Designing a nanobody against a STAS/SEC14 domain-containing protein from Oceanicoccus

Target sequence: MNMPCVPKWLGKIIHWNFKGEITTEQLIDTFAELYGDARFDDTRGQVRNYREIKGAFTVEDVRKIAAYDRAAAKTNPYMKVAVVTTGHETHSAFAALYDAELYDTNWEISLFTCEEEALAWVG

Starting nanobody, numbered sequentially along the chain: EVQLVESGGGLVQPGGSLRLSCAASGGTISTATMGWFRQAPGKEREFVAAINVRYSVAAYADSVKGRFTISADNSKNTAYLQMNSLKPEDTAVYYCAKKGPGGTHDWGQGTLVTVSS

Modelled complex:
């Protein structure tokens, strides 16, 4: 099974450029790899670019991703996560749901349609 | 600095309803994520609900789903928690919070909700 995305490290920022058909399980596995990486404790920002994915996440998919990230926030409590989408209302609503689901953490979530703005915001 | 003032707490019978308000001053809620936590005696503070105000998208703790509704009114700079079908287990001090830059929360002083016969 091919990995959905290989991360790129930019100092204390990790960049994900997701493309194509990606399941929720593949995303969770990808983030689990980050959380097992020796550099995760020093990571302070993530840019998660979803502009080129096919299909859509469900509300339950977003909740599963958020639950996994909530656990990660206990070991690395201060993180900026920029979510980059095409800006369609449905994509923005799911990104906003992710933000609301992580409300009880210190992770700061912000929504963008431009990757360059997202990179500037995280870092 | 944002100031948050909760109101609407009180004594209510099981099965009853209350609406809590969280009036914000010193900053707008329109681009914020607003939320409610609660703390029962002898327990840790727990998450209840949050709303991304800009997109009007909410998340809830499992224990309150279907019974509680969080909302916001930008014109009044106020978030609300509508609590229906209240149970004794909902008895707690309810705290409003605004999540700000750096992921830190600004807290209100809390309002007591008691659900008892």
């Amino acid at each position: 099974m091919n990995m959905p995305c290989v991360p790129k490290w930019l100092g204390k920022i990790i960049h994900w450029n997701f493309k194509g058909e990606i399941t929720t399980e593949q995303l969770i596995d990808t983030f689990a790899e980050l959380y097992g990486d020796a550099r995760f404790d020093d990571t302070r920002g993530q840019v998660r670019n979803y502009r080129e994915i096919k299909g859509a996440f469900t509300v339950e998919d977003v909740r599963k991703i958020a639950a996994y990230d909530r656990a990660a926030a206990k070991t690395n409590p201060y993180m900026k996560v920029a979510v980059v989408t095409t800006g369609h209302e449905t994509h923005s609503a799911f990104a906003a749901l992710y933000d609301a689901e992580l409300y009880d953490t210190n992770w700061e979530i912000s929504l963008f349609t431009c990757e360059e703005e997202a990179l500037a915001w995280v870092g | 600095e944002v100031q948050l003032v909760e109101s609407g707490g009180g004594l209510v019978q099981p099965g009853g309803s209350l609406r809590l308000s969280c009036a914000a001053s010193g900053g707008t809620i329109s681009t914020a994520t607003m939320g409610w936590f609660r703390q029962a005696p002898g327990k840790e503070r727990e998450f209840v609900a949050a709303i991304n105000v800009r997109y009007s998208v909410a998340a809830y703790a499992d224990s309150v789903k279907g019974r509680f509704t969080i909302s916001a009114d930008n014109s009044k700079n106020t978030a609300y928690l509508q609590m229906n079908s209240l149970k004794p287990e909902d008895t707690a001090v309810y705290y409003c919070a605004k999540k700000g830059p750096g992921g830190t929360h600004d807290w209100g002083q809390g309002t007591l909700v008691t659900v008892s016969s």

Every structure and outcome described here comes from computation, and none has been measured.

1. Together, K99A and G102M are predicted to make the binder bind the target far worse. In the starting design, Lys99 of the binder's CDR3 hydrogen-bonds to the backbone of target Leu102, Thr105 and Trp107 and rests against target Tyr103, while binder Gly102 makes a backbone hydrogen bond to target Glu108. The variant has no reliable pose. Alanine cannot replace lysine's long reach and amino group, a plausible cause, though the methionine may also matter. The starting design remains the running best.

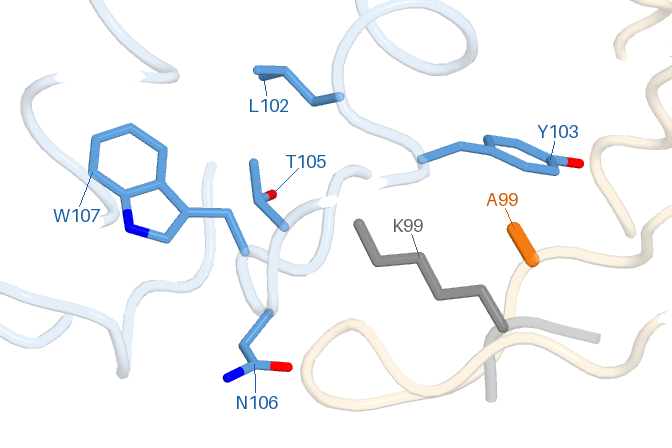
K99A beside target Leu102, Tyr103, Thr105, Asn106 and Trp107, with the old side chain gray, the new one orange and target residues blue. Only one of the repeated predictions is pictured each time, with dashes for its possible hydrogen bonds; some don't hold up in repeat predictions, and the text doesn't count them.

2. With A58T and P101I on the binder, predicted binding is sharply down against the running best. Ala58 in CDR2 only grazes target Leu97 and Ala100, and Pro101 in CDR3 only grazes target Glu108, yet the variant finds no dependable placement. Such faint contacts do not explain the result. Proline restricts the backbone, so its removal might unsettle CDR3. Both edits are dropped.

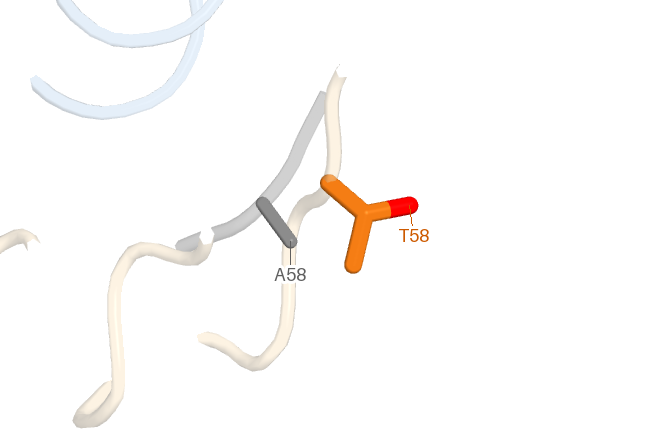
A58T, with no target residue near enough to be drawn.

3. The binder is modified through G35Y and G103L, and its predicted affinity falls steeply. Both glycines make backbone hydrogen bonds in the running best, Gly35 in CDR1 to target Tyr103 and Gly103 in CDR3 to target Asn106. No convincing complex emerges after the edits. Glycine lets a backbone approach its partner closely, so a large side chain at either site may obstruct that approach. Neither edit is kept.

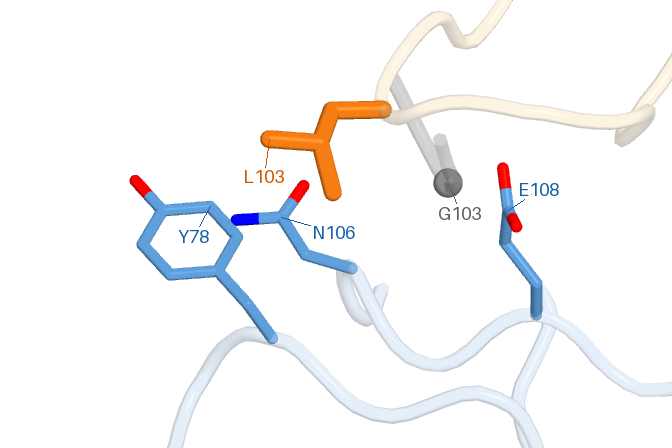
G103L with target Tyr78, Asn106 and Glu108.

4. Variant P101L with G102D behaves as a weaker binder in the prediction. Binder Leu101 brushes target Ser110 rather than Glu108, and binder Asp102 loses glycine's backbone hydrogen bond to target Glu108, perhaps because two acidic residues make poor neighbours. The changes spread: binder Lys99 gains a salt bridge with target Asp99 but loses its bond to target Leu102, and binder Asn52 in CDR2 loses its hydrogen bond to target Asp99. The running best stands.

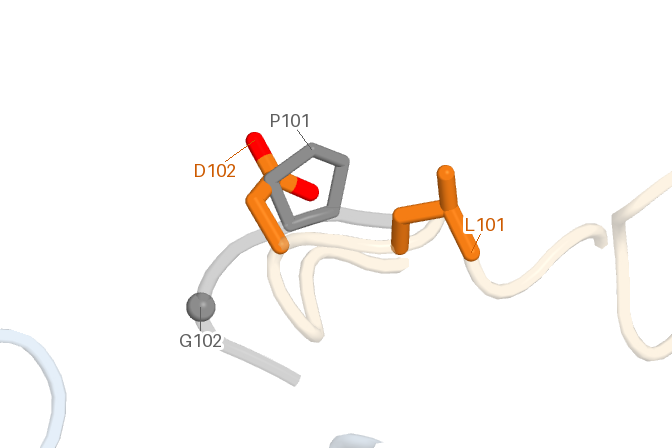
G102D and P101L, with the old binder laid onto the new pose and no target residue in drawing range.

5. The Y55Q and P101Y changes seem to hurt predicted binding badly. Tyr55 in the binder's CDR2 lies against Ser92 and Ala96 of a target helix and Leu111 of a target strand. Glutamine offers no broad ring to cover this largely nonpolar patch, which may be why the variant cannot be placed with confidence. The simultaneous loss of binder Pro101 could also contribute, and both edits are discarded.

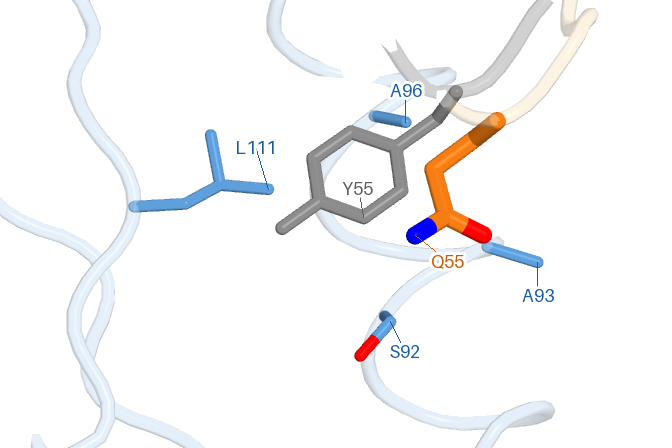
Y55Q with target Ser92, Ala93, Ala96 and Leu111.

6. V57H and K99Y are expected to make the binder bind much worse, and no trustworthy pose results. Val57 in the binder's CDR2 sits against target Ala96 and Leu97, a hydrophobic surface that probably suits valine better than the more polar histidine. At binder position 99, tyrosine's single hydroxyl on a rigid ring is unlikely to reproduce lysine's bonds to the target backbone. The running best is unchanged.

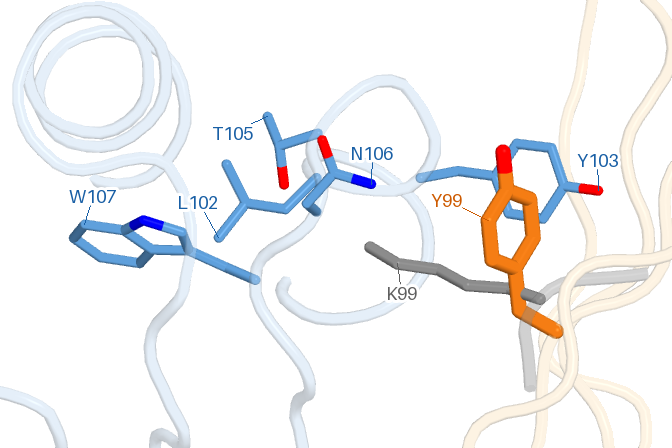
K99Y, laid onto the earlier pose, with target Leu102, Tyr103, Thr105, Asn106 and Trp107.

7. With G35D and K99Y on the binder, computed binding is far below the running best. The binder's placement is again uncertain. Aspartate puts a charge where binder Gly35 meets target Tyr103, and the lysine is once more missing. K99Y has now accompanied a large loss with two different partners, which points toward Lys99 without isolating it. Neither edit goes forward.

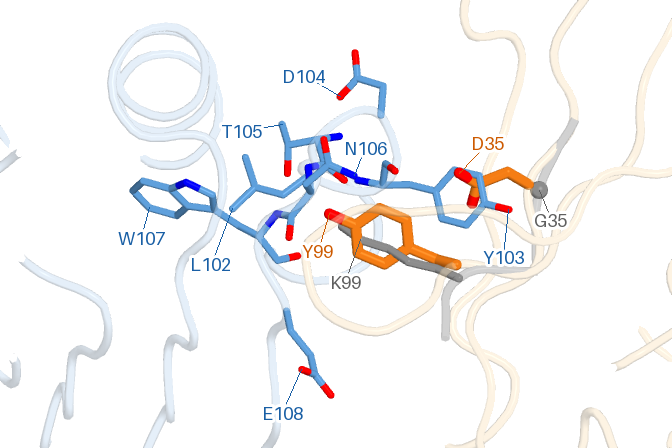
K99Y and G35D, laid onto the earlier pose, with target residues Leu102 through Glu108.

8. Through A97F and K99L the binder's predicted affinity drops a long way, leaving no credible pose. Ala97, at the base of the binder's CDR3, makes a backbone hydrogen bond to target Tyr103, and phenylalanine may crowd that ring. Leucine at binder position 99 preserves some of lysine's hydrocarbon character, but its side chain cannot donate hydrogen bonds. The pair is set aside.

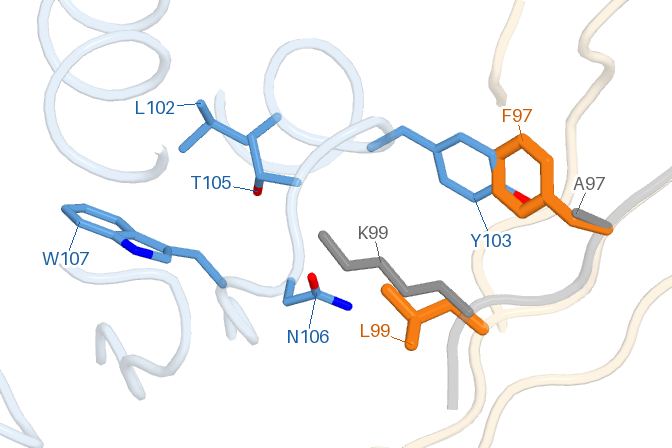
K99L and A97F, laid onto the earlier pose, with target Leu102, Tyr103, Thr105, Asn106 and Trp107.

9. Variant A58G with A97I is predicted to be a severely compromised binder. Binder Gly58 skims the target much as alanine does, and binder Ile97 keeps the backbone bond to target Tyr103 while adding side-chain contact with it. Further along CDR3, however, binder Lys99, Gly103 and His105 lose hydrogen bonds to target Leu102, Asn106 and Tyr103, respectively. The extra bulk may displace the loop, so a local gain can come with wider losses. The running best stays.

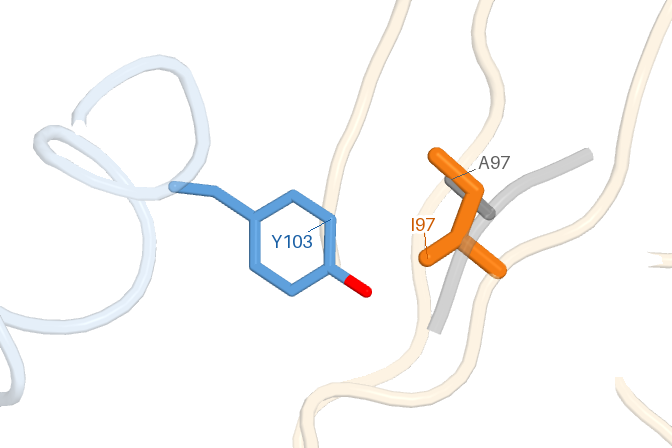
A97I with target Tyr103.

10. The P101N and T104P changes appear to hurt predicted binding. Binder Asn101 lightly touches target Ser110, and binder Pro104 loses threonine's faint contact with target Asn106. As in variant 4, binder Lys99 gains a salt bridge with target Asp99, binder Asn52 loses its bond to that aspartate, and binder Tyr55 trades target Leu111 for Ala93. Both variants replace Pro101, suggesting that this proline helps set how the binder sits. The edits are not retained.

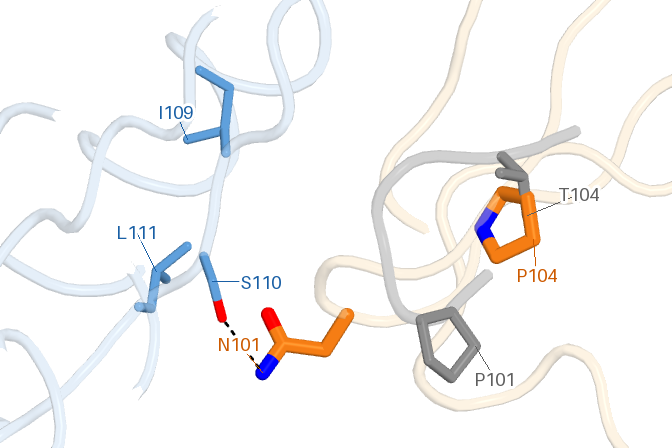
P101N and T104P, with the old binder laid onto the new pose, near target Ile109, Ser110 and Leu111.

11. T33Y and Y55I are predicted to weaken binding greatly. Thr33 in the binder's CDR1 hydrogen-bonds to target Asp99 and nestles against target Tyr103, where a tyrosine may be too large. Isoleucine at binder position 55 remains hydrophobic but lacks the ring that spans target Ser92, Ala96 and Leu111. The variant has no well-defined pose, so the two effects cannot be separated, and the running best holds.

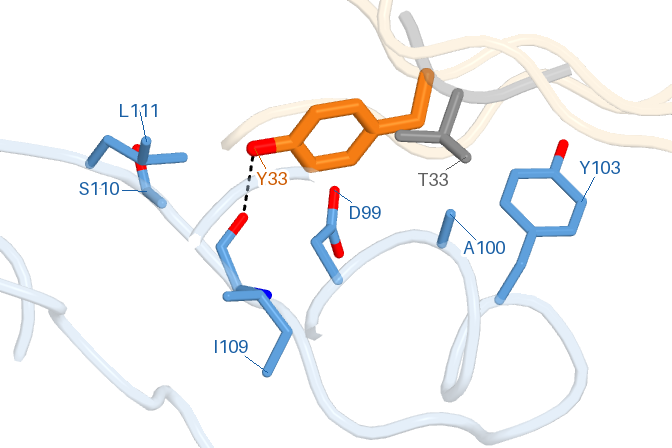
T33Y with target Asp99, Ala100, Tyr103, Ile109, Ser110 and Leu111.

12. With A97W and P101Y on the binder, expected binding is heavily down against the running best. No reliable complex is predicted. Tryptophan brings the largest side chain to a site where binder Ala97 already meets target Tyr103, so crowding is a reasonable inference, and CDR3 again loses its proline. Both edits are abandoned.

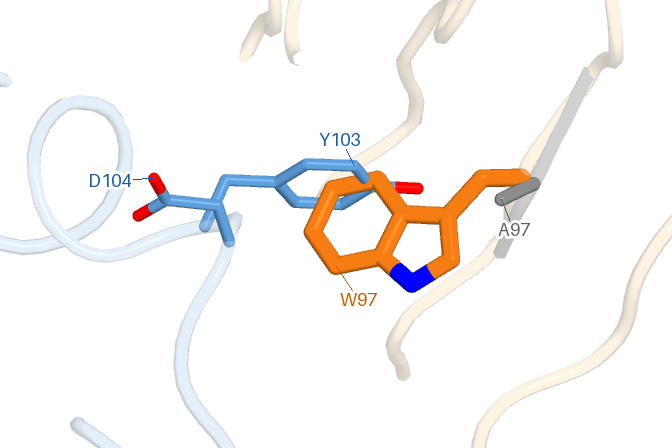
A97W, laid onto the earlier pose, with target Tyr103 and Asp104.

13. The binder is altered by Y55D and G103Y, and its modelled affinity falls a great deal. Aspartate replaces the binder's aromatic cover for target Ala96 and Leu111 with a short, charged group. Tyrosine adds bulk where binder Gly103 bonds to target Asn106 through its backbone. Either could account for the lack of a dependable pose, and neither is kept.

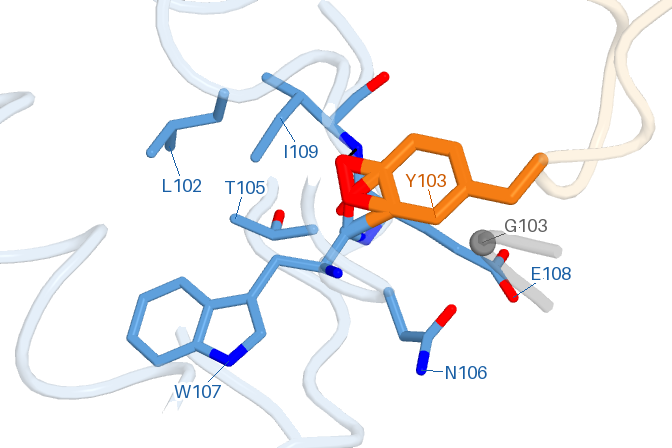
G103Y with target Leu102, Thr105, Asn106, Trp107, Glu108 and Ile109.

14. Variant T33V with G103I behaves in the prediction as a much poorer binder, with no settled placement. Valine has nearly the shape of binder Thr33 but lacks the hydroxyl that can bond to target Asp99. This is not a clean test of the hydroxyl, because binder Gly103 also changes, and every variant replacing that glycine has fared very poorly. The running best remains.

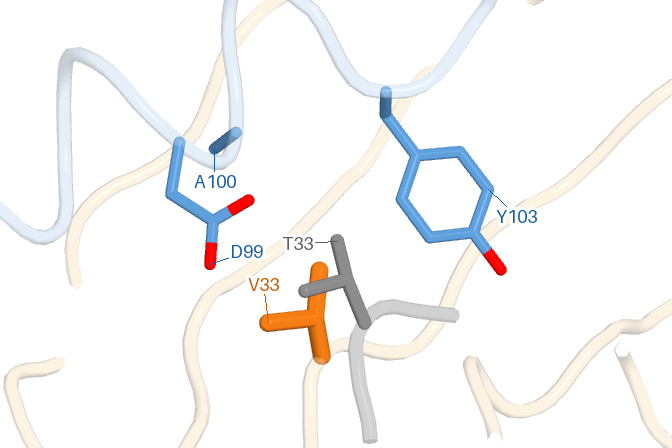
T33V with target Asp99, Ala100 and Tyr103.

15. The G35Y and K99W changes seem to do heavy damage to predicted binding. Both put large rings at binder positions that meet target Tyr103, and tryptophan is a poor stand-in for lysine's flexible reach to the target backbone. The variant yields no convincing pose, plausibly from crowding and lost hydrogen bonds together. The starting design is still the running best.

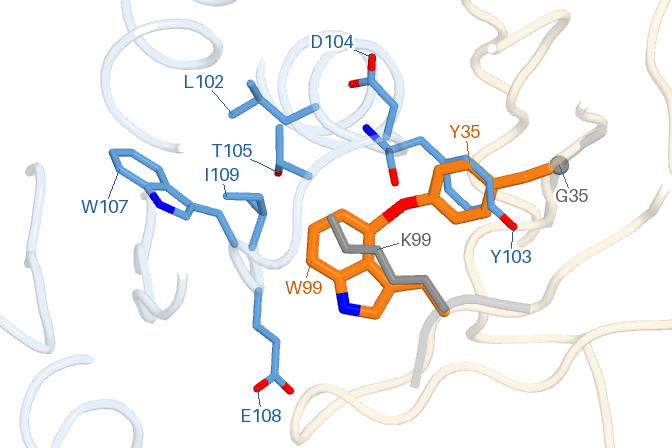
K99W and G35Y, laid onto the earlier pose, with target Leu102, Tyr103, Asp104, Thr105, Trp107, Glu108 and Ile109.

16. T33S and K98I are predicted to make the binder bind the target better. Binder Ser33 keeps the hydrogen bond to target Asp99 and the contact with target Tyr103, with one methyl group fewer. Ile98 in the binder's CDR3, like the lysine before it, only grazes target Tyr103, and binder His105 gains contact with target Asp104. These modest differences do not clearly explain the gain, though extra room at position 33 or a hydrophobic residue supporting CDR3 might. Both edits are carried forward as the new running best.

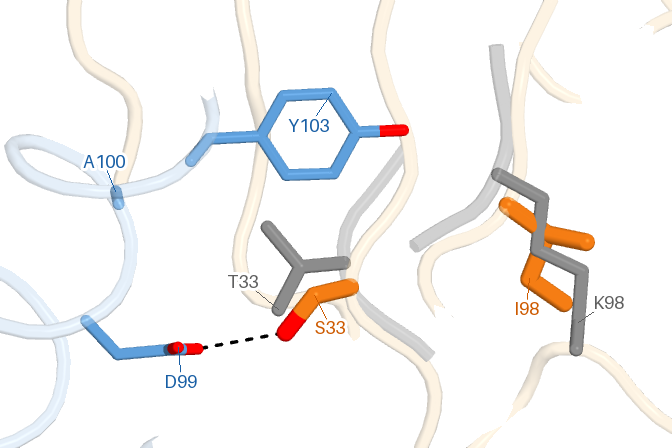
T33S and K98I with target Asp99, Ala100 and Tyr103.

17. With A58W and A97D on the binder, predicted binding is down against the new running best. Despite its size, binder Trp58 merely brushes target Arg63, Leu97 and Glu101. Binder Asp97 hydrogen-bonds to target Tyr103 and presses against it, and binder Lys99 gains a salt bridge with target Asp99. But binder Ser33 and Asn52 both lose their bonds to that aspartate, and binder Tyr55 leaves target Leu111, suggesting a less favorable seating. Neither edit is adopted.

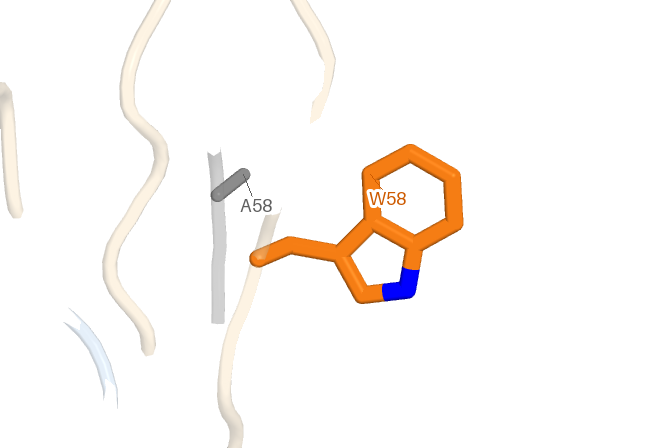
A58W, with no target residue close enough to appear.

18. The binder is modified through S33Y and P101Y, and its computed affinity falls sharply, with no trustworthy pose. As in variant 11, a tyrosine at binder position 33 may not fit where a small residue meets target Asp99 and Tyr103. P101Y has also featured in other large losses, so the cause stays ambiguous. Variant 16 remains the running best.

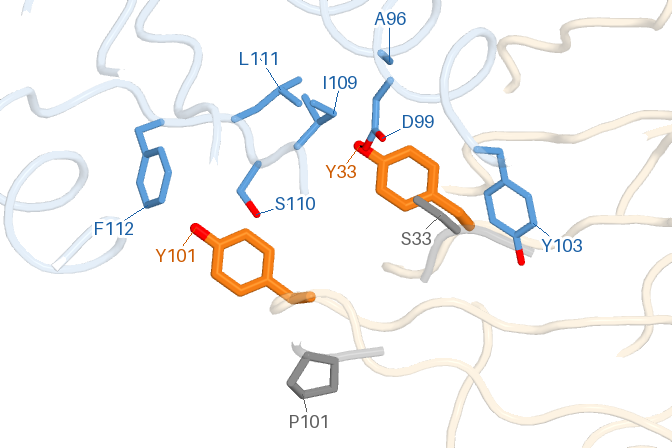
S33Y and P101Y with target Ala96, Asp99, Tyr103, Ile109, Ser110, Leu111 and Phe112.

19. Variant S33G with I98L is predicted to be an improved binder. Binder Gly33 gives up the hydrogen bond to target Asp99, but the backbones of binder Ala32, Gly33 and Met34 now bond to target Tyr103, while those of binder Gly35 and Ala97 no longer do. Binder Ala50 gains contact with target Ala100, and binder Leu98 still only skims target Tyr103. Removing the side chain may let the target's tyrosine settle against CDR1, although leucine's share is unknown. Both edits are kept in the new running best.

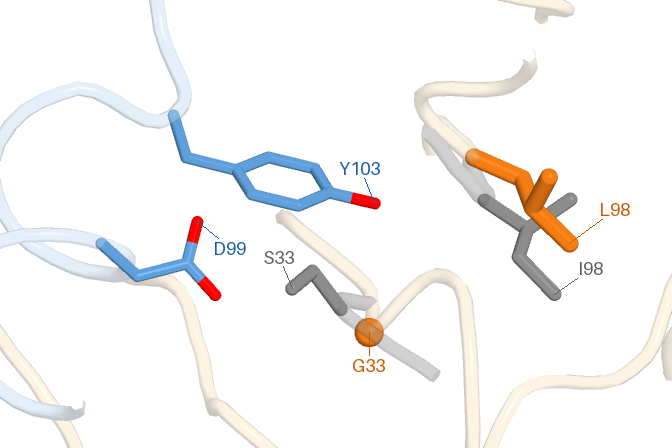
S33G and I98L with target Asp99 and Tyr103.

Variant 19 is the best design overall. It differs from the start by T33G and K98L, has a confidently modelled interface, and is predicted to bind far better.

Final sequence: EVQLVESGGGLVQPGGSLRLSCAASGGTISTAGMGWFRQAPGKEREFVAAINVRYSVAAYADSVKGRFTISADNSKNTAYLQMNSLKPEDTAVYYCALKGPGGTHDWGQGTLVTVSS

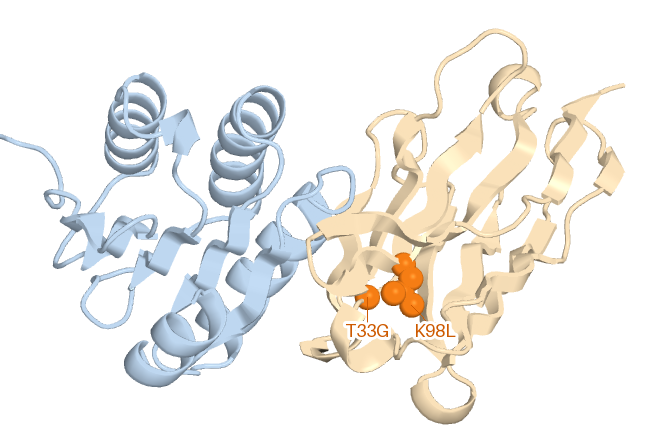
The whole final complex, with the target pale blue, the binder pale orange and side chains that differ from the start as orange spheres.

The predictions favor a binder that makes room for target Tyr103, the centre of this interface. That means small residues at binder positions 33, 35 and 97, with the CDR1 backbone available for hydrogen bonds and framework Phe37 and CDR2 Ala50 lying against the ring. Glycine at 33 with leucine at 98 does best, although the two are never tested apart.

Along the target's loop and the adjoining strand, the predictions favor binder Lys99 for its bonds to the backbone, Pro101 probably for loop shape, and Gly102 and Gly103 for close approach to target Glu108 and Asn106. On the target's helix, they favor binder Asn52 bonding to target Asp99, an aromatic Tyr55 over target Ala96 and nearby Leu111, and a compact, hydrophobic Val57 against target Leu97.

The predictions disfavor added bulk around target Tyr103, replacing binder Lys99 or the CDR3 glycines, and gaining a salt bridge to target Asp99 at the expense of existing contacts. Because every variant carries two edits, these preferences are inferences from recurring patterns.